# Fitting a minibinder to a bacterial CENP-V/GFA protein

We started with an 82-residue helical minibinder, its first helix resting against a bacterial CENP-V/GFA domain-containing protein.

The starting design: GNAELDELLKRARKVVAQAFFHPDALDSFAESLSDEELEMLYNYGKNPEKVSEAFGFMAEAFYVLVEIVEEVLRRRRRRRRR

The target: MTSQETEVFTGACGCGQVTYRMSSAPMFVHCCHCQECQKQTGSAYVLNAIIEADRVSCSGETTEHSLATPSGKGQIITRCASCGTAVFSSYLVRLGKLTYVRVGTLDNPDLCPPDAQIFTASKQAWVPLNKDIPIFENFYEFKDVWPEEAYRRLNAIFG

Here is the predicted structure of the unmutated complex.
Amino acid sequence: MTSQETEVFTGACGCGQVTYRMSSAPMFVHCCHCQECQKQTGSAYVLNAIIEADRVSCSGETTEHSLATPSGKGQIITRCASCGTAVFSSYLVRLGKLTYVRVGTLDNPDLCPPDAQIFTASKQAWVPLNKDIPIFENFYEFKDVWPEEAYRRLNAIFG
Amino acid sequence: GNAELDELLKRARKVVAQAFFHPDALDSFAESLSDEELEMLYNYGKNPEKVSEAFGFMAEAFYVLVEIVEEVLRRRRRRRRR
Repeated sequence: MTSQETEVFTGACGCGQVTYRMSSAPMFVHCCHCQECQKQTGSAYVLNAIIEADRVSCSGETTEHSLATPSGKGQIITRCASCGTAVFSSYLVRLGKLTYVRVGTLDNPDLCPPDAQIFTASKQAWVPLNKDIPIFENFYEFKDVWPEEAYRRLNAIFG
Repeated sequence: GNAELDELLKRARKVVAQAFFHPDALDSFAESLSDEELEMLYNYGKNPEKVSEAFGFMAEAFYVLVEIVEEVLRRRRRRRRR
């Protein structure tokens, strides 16, 4: 990678009506095996790219769906209004600060491989884990896992 | 002692970090703690310099946890009076 920008972080829903752009690489990418992620996607896990909300621009009509949680602090899932593809998620308490981009909706999802495999305690039994990527049965401390630059980006939002 | 507090704070930092992405973690964590552990967190929260040192930019999320801890303690105290 040189001083020239060579990576394009664009994505779309399945029908193309919603398109979006990330103005930089994400801070960190989770491969999450939690039960909530499995239910929300109907899949074994979800890859969420964590990025500052103001680095994501989006065109097209979307709908927002709140998932009720015991705390009342709810998850928001953003879907294409036409085809229903989920492109983003966020939590109410982080709305406007962080966006989680569904990696599978990127035009080139290989730009965002997972940095950590989390909540593997509820992993579907058949799924192999990648031993070269940190594995956590539940969760972790930021300082132990996040690269210094990514940690500084997160700290800049909330510090 | 200090070893018990240090271990509890390590657990708290993990759950506070998780709460950035999964806020229900704070409620679940507090409910899983003993009365002694709840008291330790509640009292630790009274020292803003130590909280800032231990949690950094996550200090405000830790104070949200302390509010939940206080509510759990109050609820358990009410039950014991029965």

Every verdict on binding, like every structure, came from prediction rather than measurement.

The binder's A17, F20 and F21 met a largely aromatic target surface that included Y100, F139 and F142, while its R13 paired with target E141. From a binder loop, F57 and M58 also reached target F142, and the second helix lay against target T69 and S71.

## Round 1: F20G and F57M

Binder F20 had touched target F142 and F158; binder F57 had touched both, plus Y151, L154 and N155. I'd call F20G with F57M a loser for predicted binding. No reliable pose emerged, so lost aromatic packing was only a plausible explanation.

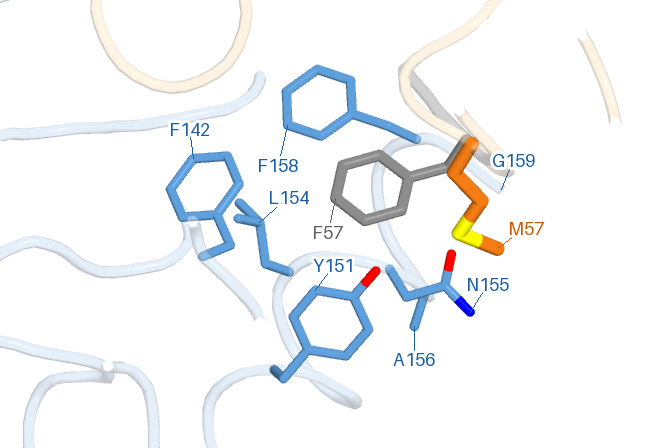
F57M overlaid on the earlier pose near target F142, Y151 and F158, with the old side chain gray, the new orange and target residues blue. Each close-up shows one of several predicted models, with close polar atoms joined by dashes; some don't hold up in repeat predictions, and the text doesn't count them.

## Round 2: K10H and Q18S

In the first helix, K10 had grazed target E141, and Q18 had rested on target F119 and F139. The K10H, Q18S form performed about level with the start in predicted binding and was not kept. S18 held only F139, suggesting the F119 contact was dispensable.

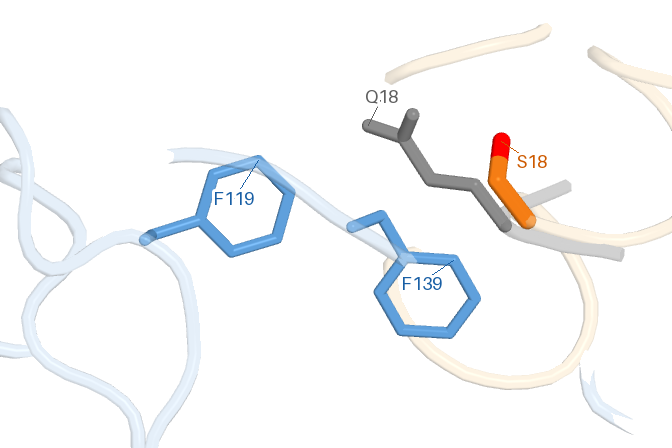
Q18S beside target F119 and F139.

## Round 3: F20E and F57M

These swaps put an acid and a methionine where two rings had met target F142 and F158. Together they were expected to lower affinity. The binder's placement was uncertain, but a charge would probably be costly among those hydrophobic residues.

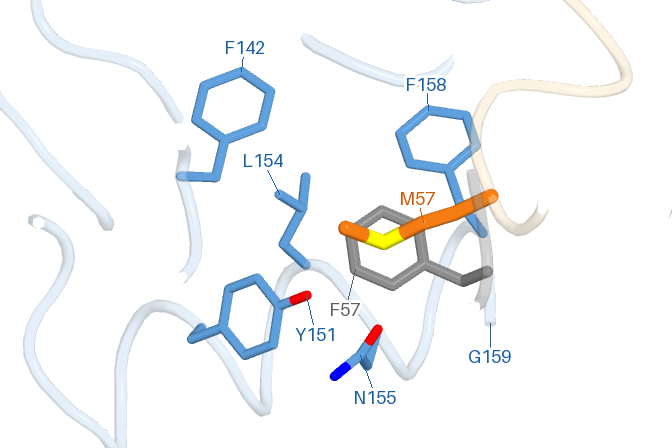
F57M beside target F142, Y151 and F158.

## Round 4: D27N and M58Y

D27, in the second helix, had touched target S71, and M58 had touched target F142. The prediction for D27N with M58Y read: binds worse than the start. Without a trustworthy pose, I couldn't explain the drop or blame either swap.

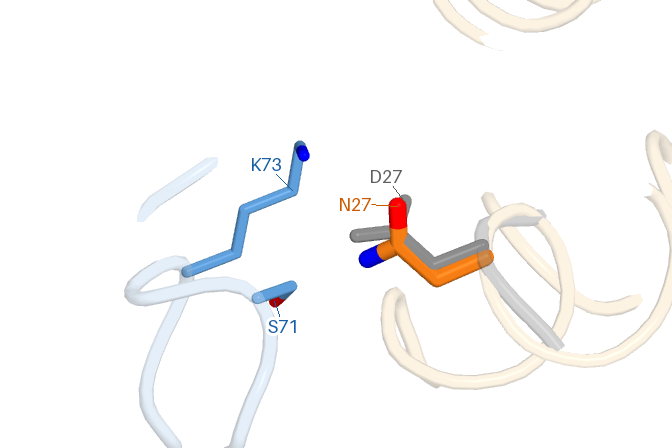
D27N overlaid on the earlier pose near target S71 and K73.

## Round 5: F20W and F57T

Here one ring facing target F142 and F158 grew, while the other gave way to a small polar residue. Benchmarked against the start, the variant ranked lower for predicted binding. Its contacts were unresolved; tryptophan may have been too bulky, or threonine too small.

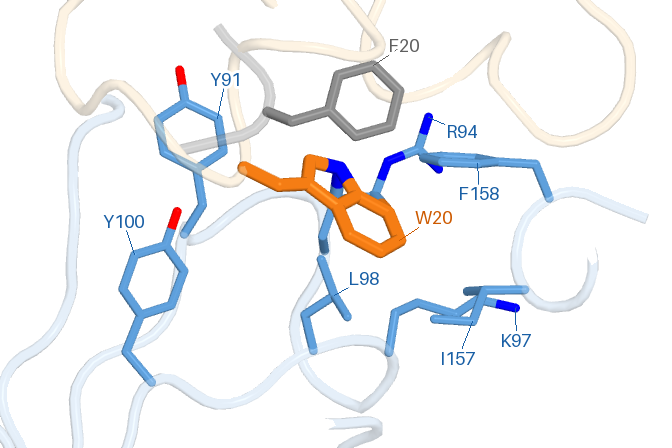
F20W among target Y91, R94, Y100 and F158.

## Round 6: D27S and F57S

Serines replaced D27, next to target S71, and F57, on the target patch around Y151. I'd call this pair a predicted loser for binding. The model offered no dependable pose, though serine would presumably cover that largely hydrophobic patch poorly.

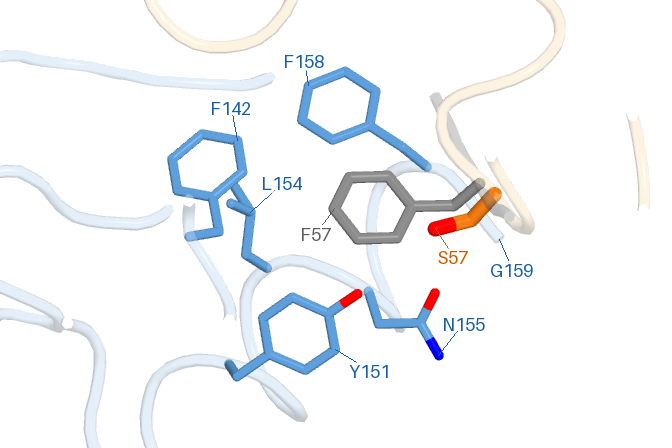
F57S overlaid on the earlier pose near target F142, Y151 and L154.

## Round 7: Q18G and H22M

Q18 had contacted target F119 and F139, while the binder's loop residue H22 had brushed target C34 and Y91. This form's modelled binding roughly matched the start's, and it was set aside. M22 settled against C34 and F119, perhaps offsetting the packing that glycine gave up.

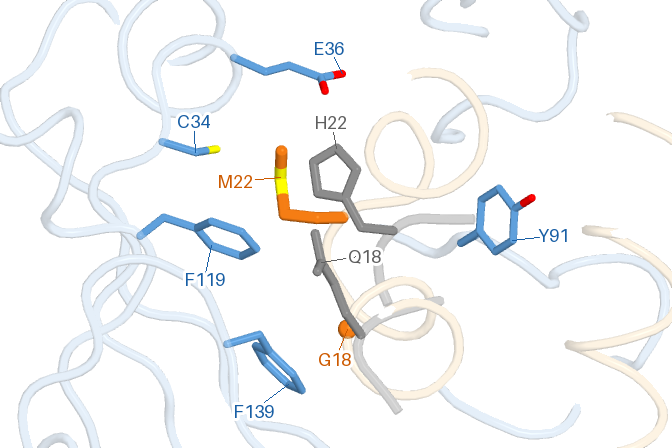
H22M and Q18G near target C34, F119 and F139.

## Round 8: H22R and F57V

H22 had skimmed target C34 and Y91, and F57 had lain across the target's Y151 patch. These swaps were expected to leave affinity about intact, so the start remained the best design so far. V57 lost target F142 and F158, but R22 reached target F119 and binder E60 paired with target K97, possibly compensating.

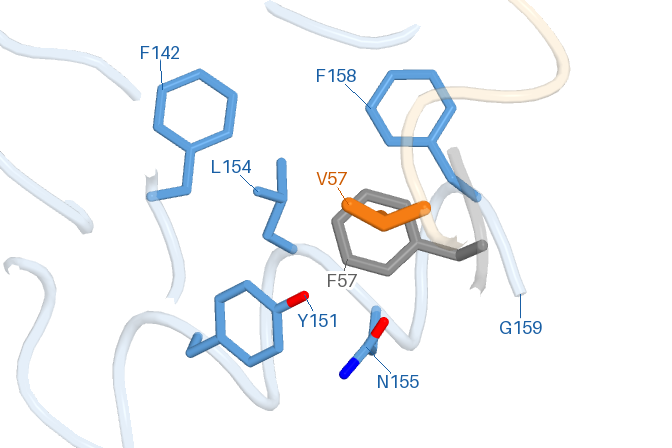
F57V beside target Y151, L154 and N155.

## Round 9: Q18A and V64D

Q18 had leaned on target F119 and F139; V64, in the fifth helix, had no lasting target contact. The computed verdict on Q18A with V64D: binds better. Both were carried forward.

A18 kept F139, and D64 formed salt bridges with target K73 and R94. Matching an acid to that basic pair probably helped, though neither swap was tested alone.

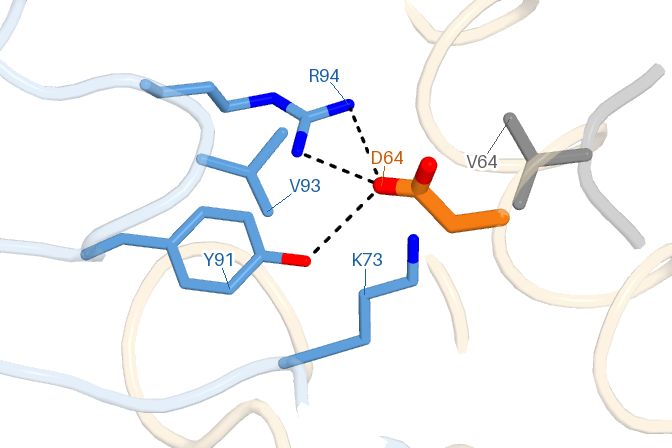
V64D beside target K73 and R94.

## Round 10: F20S and F57Y

In the best design so far, F20 touched target R94 and shared target F142 and F158 with binder F57. Against that design, the F20S, F57Y variant ranked far lower for predicted binding. No convincing pose appeared; I suspected the missing ring at position 20, without excluding tyrosine's added hydroxyl.

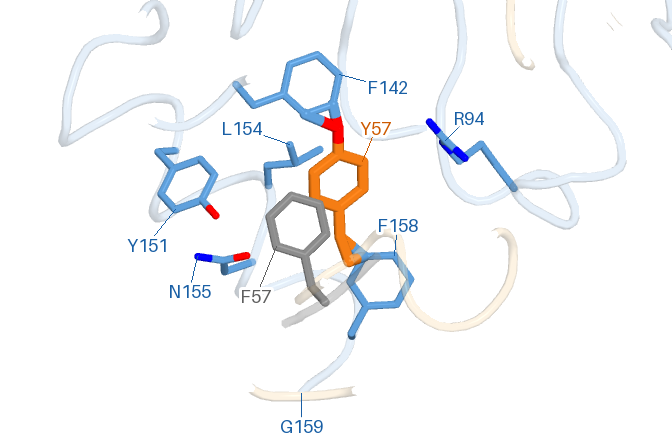
F57Y near target F142, Y151 and F158.

## Round 11: R13Y and K14E

On the first helix, R13 had formed a salt bridge with target E141, and K14 had touched target Y140 and E141. I'd call these swaps a loser for modelled binding. Y13 merely rested on E141, and E14 met target F139. Removing two positive charges and adding an acid likely suited E141 poorly.

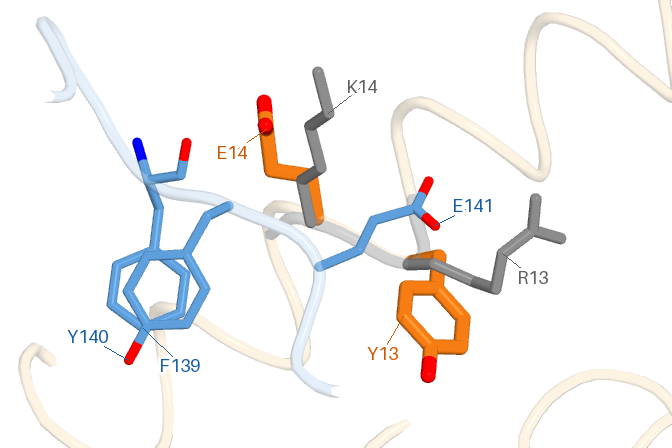
K14E and R13Y beside target F139, Y140 and E141.

## Round 12: A17N and D27H

A17 had nestled against target F139 and F142, and D27 had hydrogen-bonded to target S71. In predicted binding, this form performed far worse than the best design so far.

N17 kept both aromatic neighbours, while H27 traded its hydrogen bonds for contact with target P70. Those lost bonds, or a polar amide crowded against rings, could explain the fall.

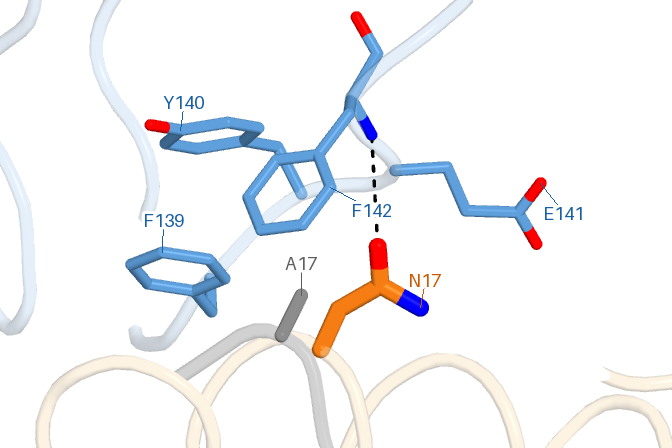
A17N against target F139 and F142.

## Round 13: R13K and F20I

R13 had paired with target E141, and F20 had pressed on target R94, F142 and F158. Although chemically conservative, the swaps were expected to lower affinity. K13 lost steady contact, I20 kept only F158 as a packing partner, and binder D64 lost its bridge to R94. Reach and shape apparently mattered too.

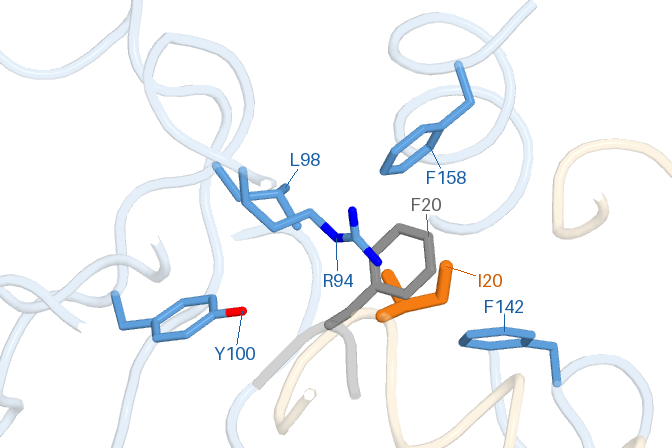
F20I among target R94, Y100, F142 and F158.

## Round 14: A54V and E60M

A54, in the fourth helix, had no consistent target contact, and E60, in the fifth, had only grazed target R94. The prediction read: binds worse than the best design so far. Neither new residue engaged the target, and although binder F57 lost target N155, the contacts explained little.

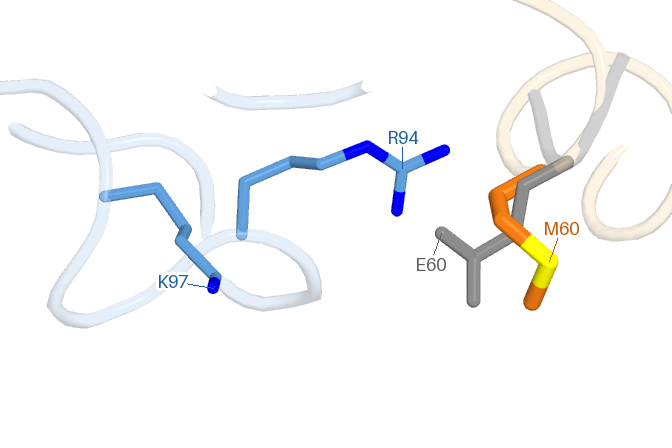
E60M near target R94 and K97.

## Round 15: A17F and F20D

A17 had fitted against target F139 and F142, and F20 against target R94, F142 and F158. Benchmarked against the best design so far, this variant ranked far lower for computed binding. With no credible pose, crowding at 17 and a buried charge at 20 remained guesses.

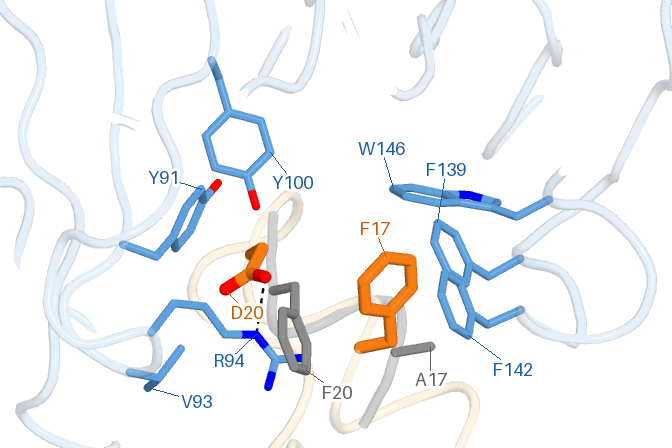
F20D and A17F near target Y100, F139 and F142.

## Round 16: K10R and A18I

K10 had lightly touched target E141, and A18 had sat on target F139. I'd call this pair a loser for expected affinity. R10 made no lasting contact, while I18 added target F119. Binder D24 also came close to target E36, so repulsion between acids may have outweighed the extra packing.

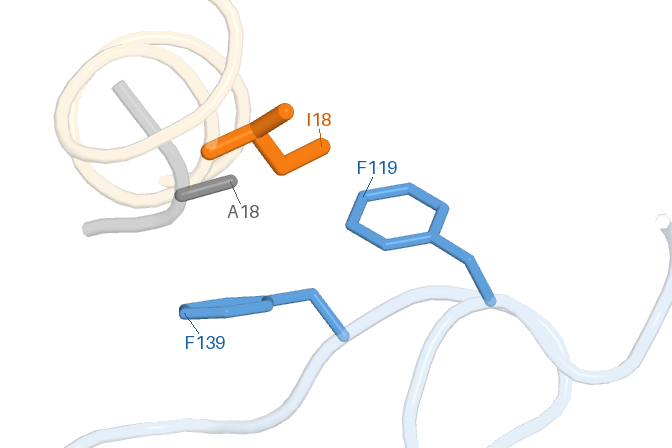
A18I beside target F119 and F139.

## Round 17: R13K and D64S

Both old residues had made salt bridges: R13 with target E141, D64 with target K73 and R94. This form was predicted to bind worse than the best design so far. K13 scarcely reached E141 and S64 simply lay against K73, so lost charge pairing was the likely cause.

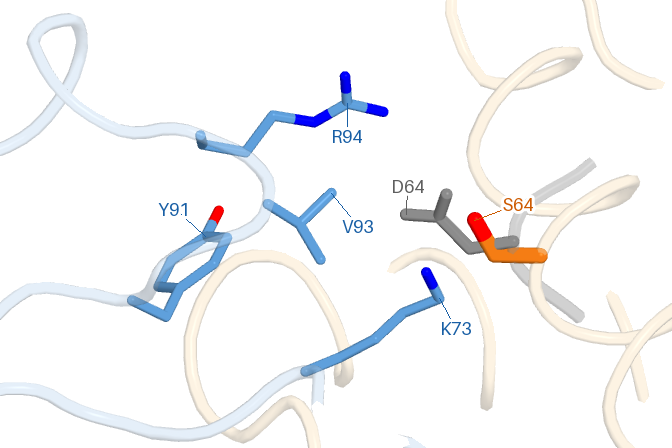
D64S near target K73 and R94.

## Round 18: H22K and D24S

By now H22 rested on target C32 and F119, while D24, in the second helix, just brushed target T69. Together the swaps were expected to raise affinity greatly, and both were kept.

K22 lay along target C34, E36 and F119, and S24 hydrogen-bonded to E36, although binder D64 lost its bridge to target K73. Adding a positive charge and removing a negative one probably made a better partner for acidic E36.

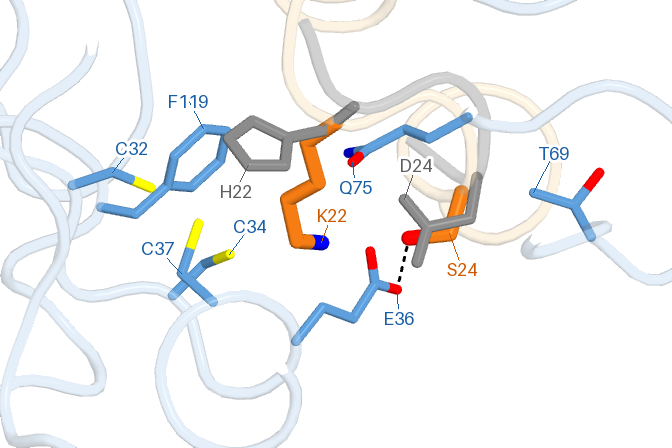
H22K and D24S near target C34, E36 and F119.

## What this target wanted

The best design overall carried Q18A, H22K, D24S and V64D. It ranked far above the start for predicted binding, with a confidently modelled interface.

Its sequence: GNAELDELLKRARKVVAAAFFKPSALDSFAESLSDEELEMLYNYGKNPEKVSEAFGFMAEAFYDLVEIVEEVLRRRRRRRRR

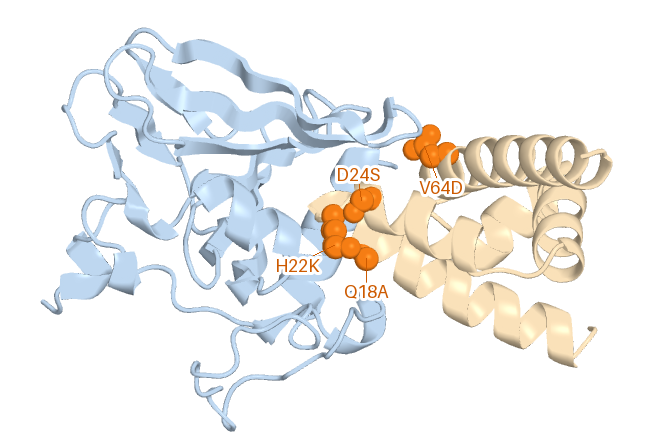
The final complex, with the target pale blue, the binder pale orange and side chains changed from the start as orange spheres.

The predictions favored a hydrophobic core on the binder: F20 against target Y91, F142 and F158, F57 on the target's Y151 patch, and small alanines at 17 and 18 beside target F139. Binder F21 sat among target H30, I50 and Y100, but was never varied.

Around that core, they favored complementary polar residues: arginine at binder position 13 for target E141, lysine at 22 and serine at 24 for target E36, aspartate at 27 for target T69 and S71, and an acid at 64 for target K73 and R94.

They disfavored every variant that replaced binder F20 or D27, enlarged A17 or broke R13's salt bridge, whereas valine at 57 was tolerated in one pairing. Because swaps always came in twos, these preferences remained inferences about individual positions.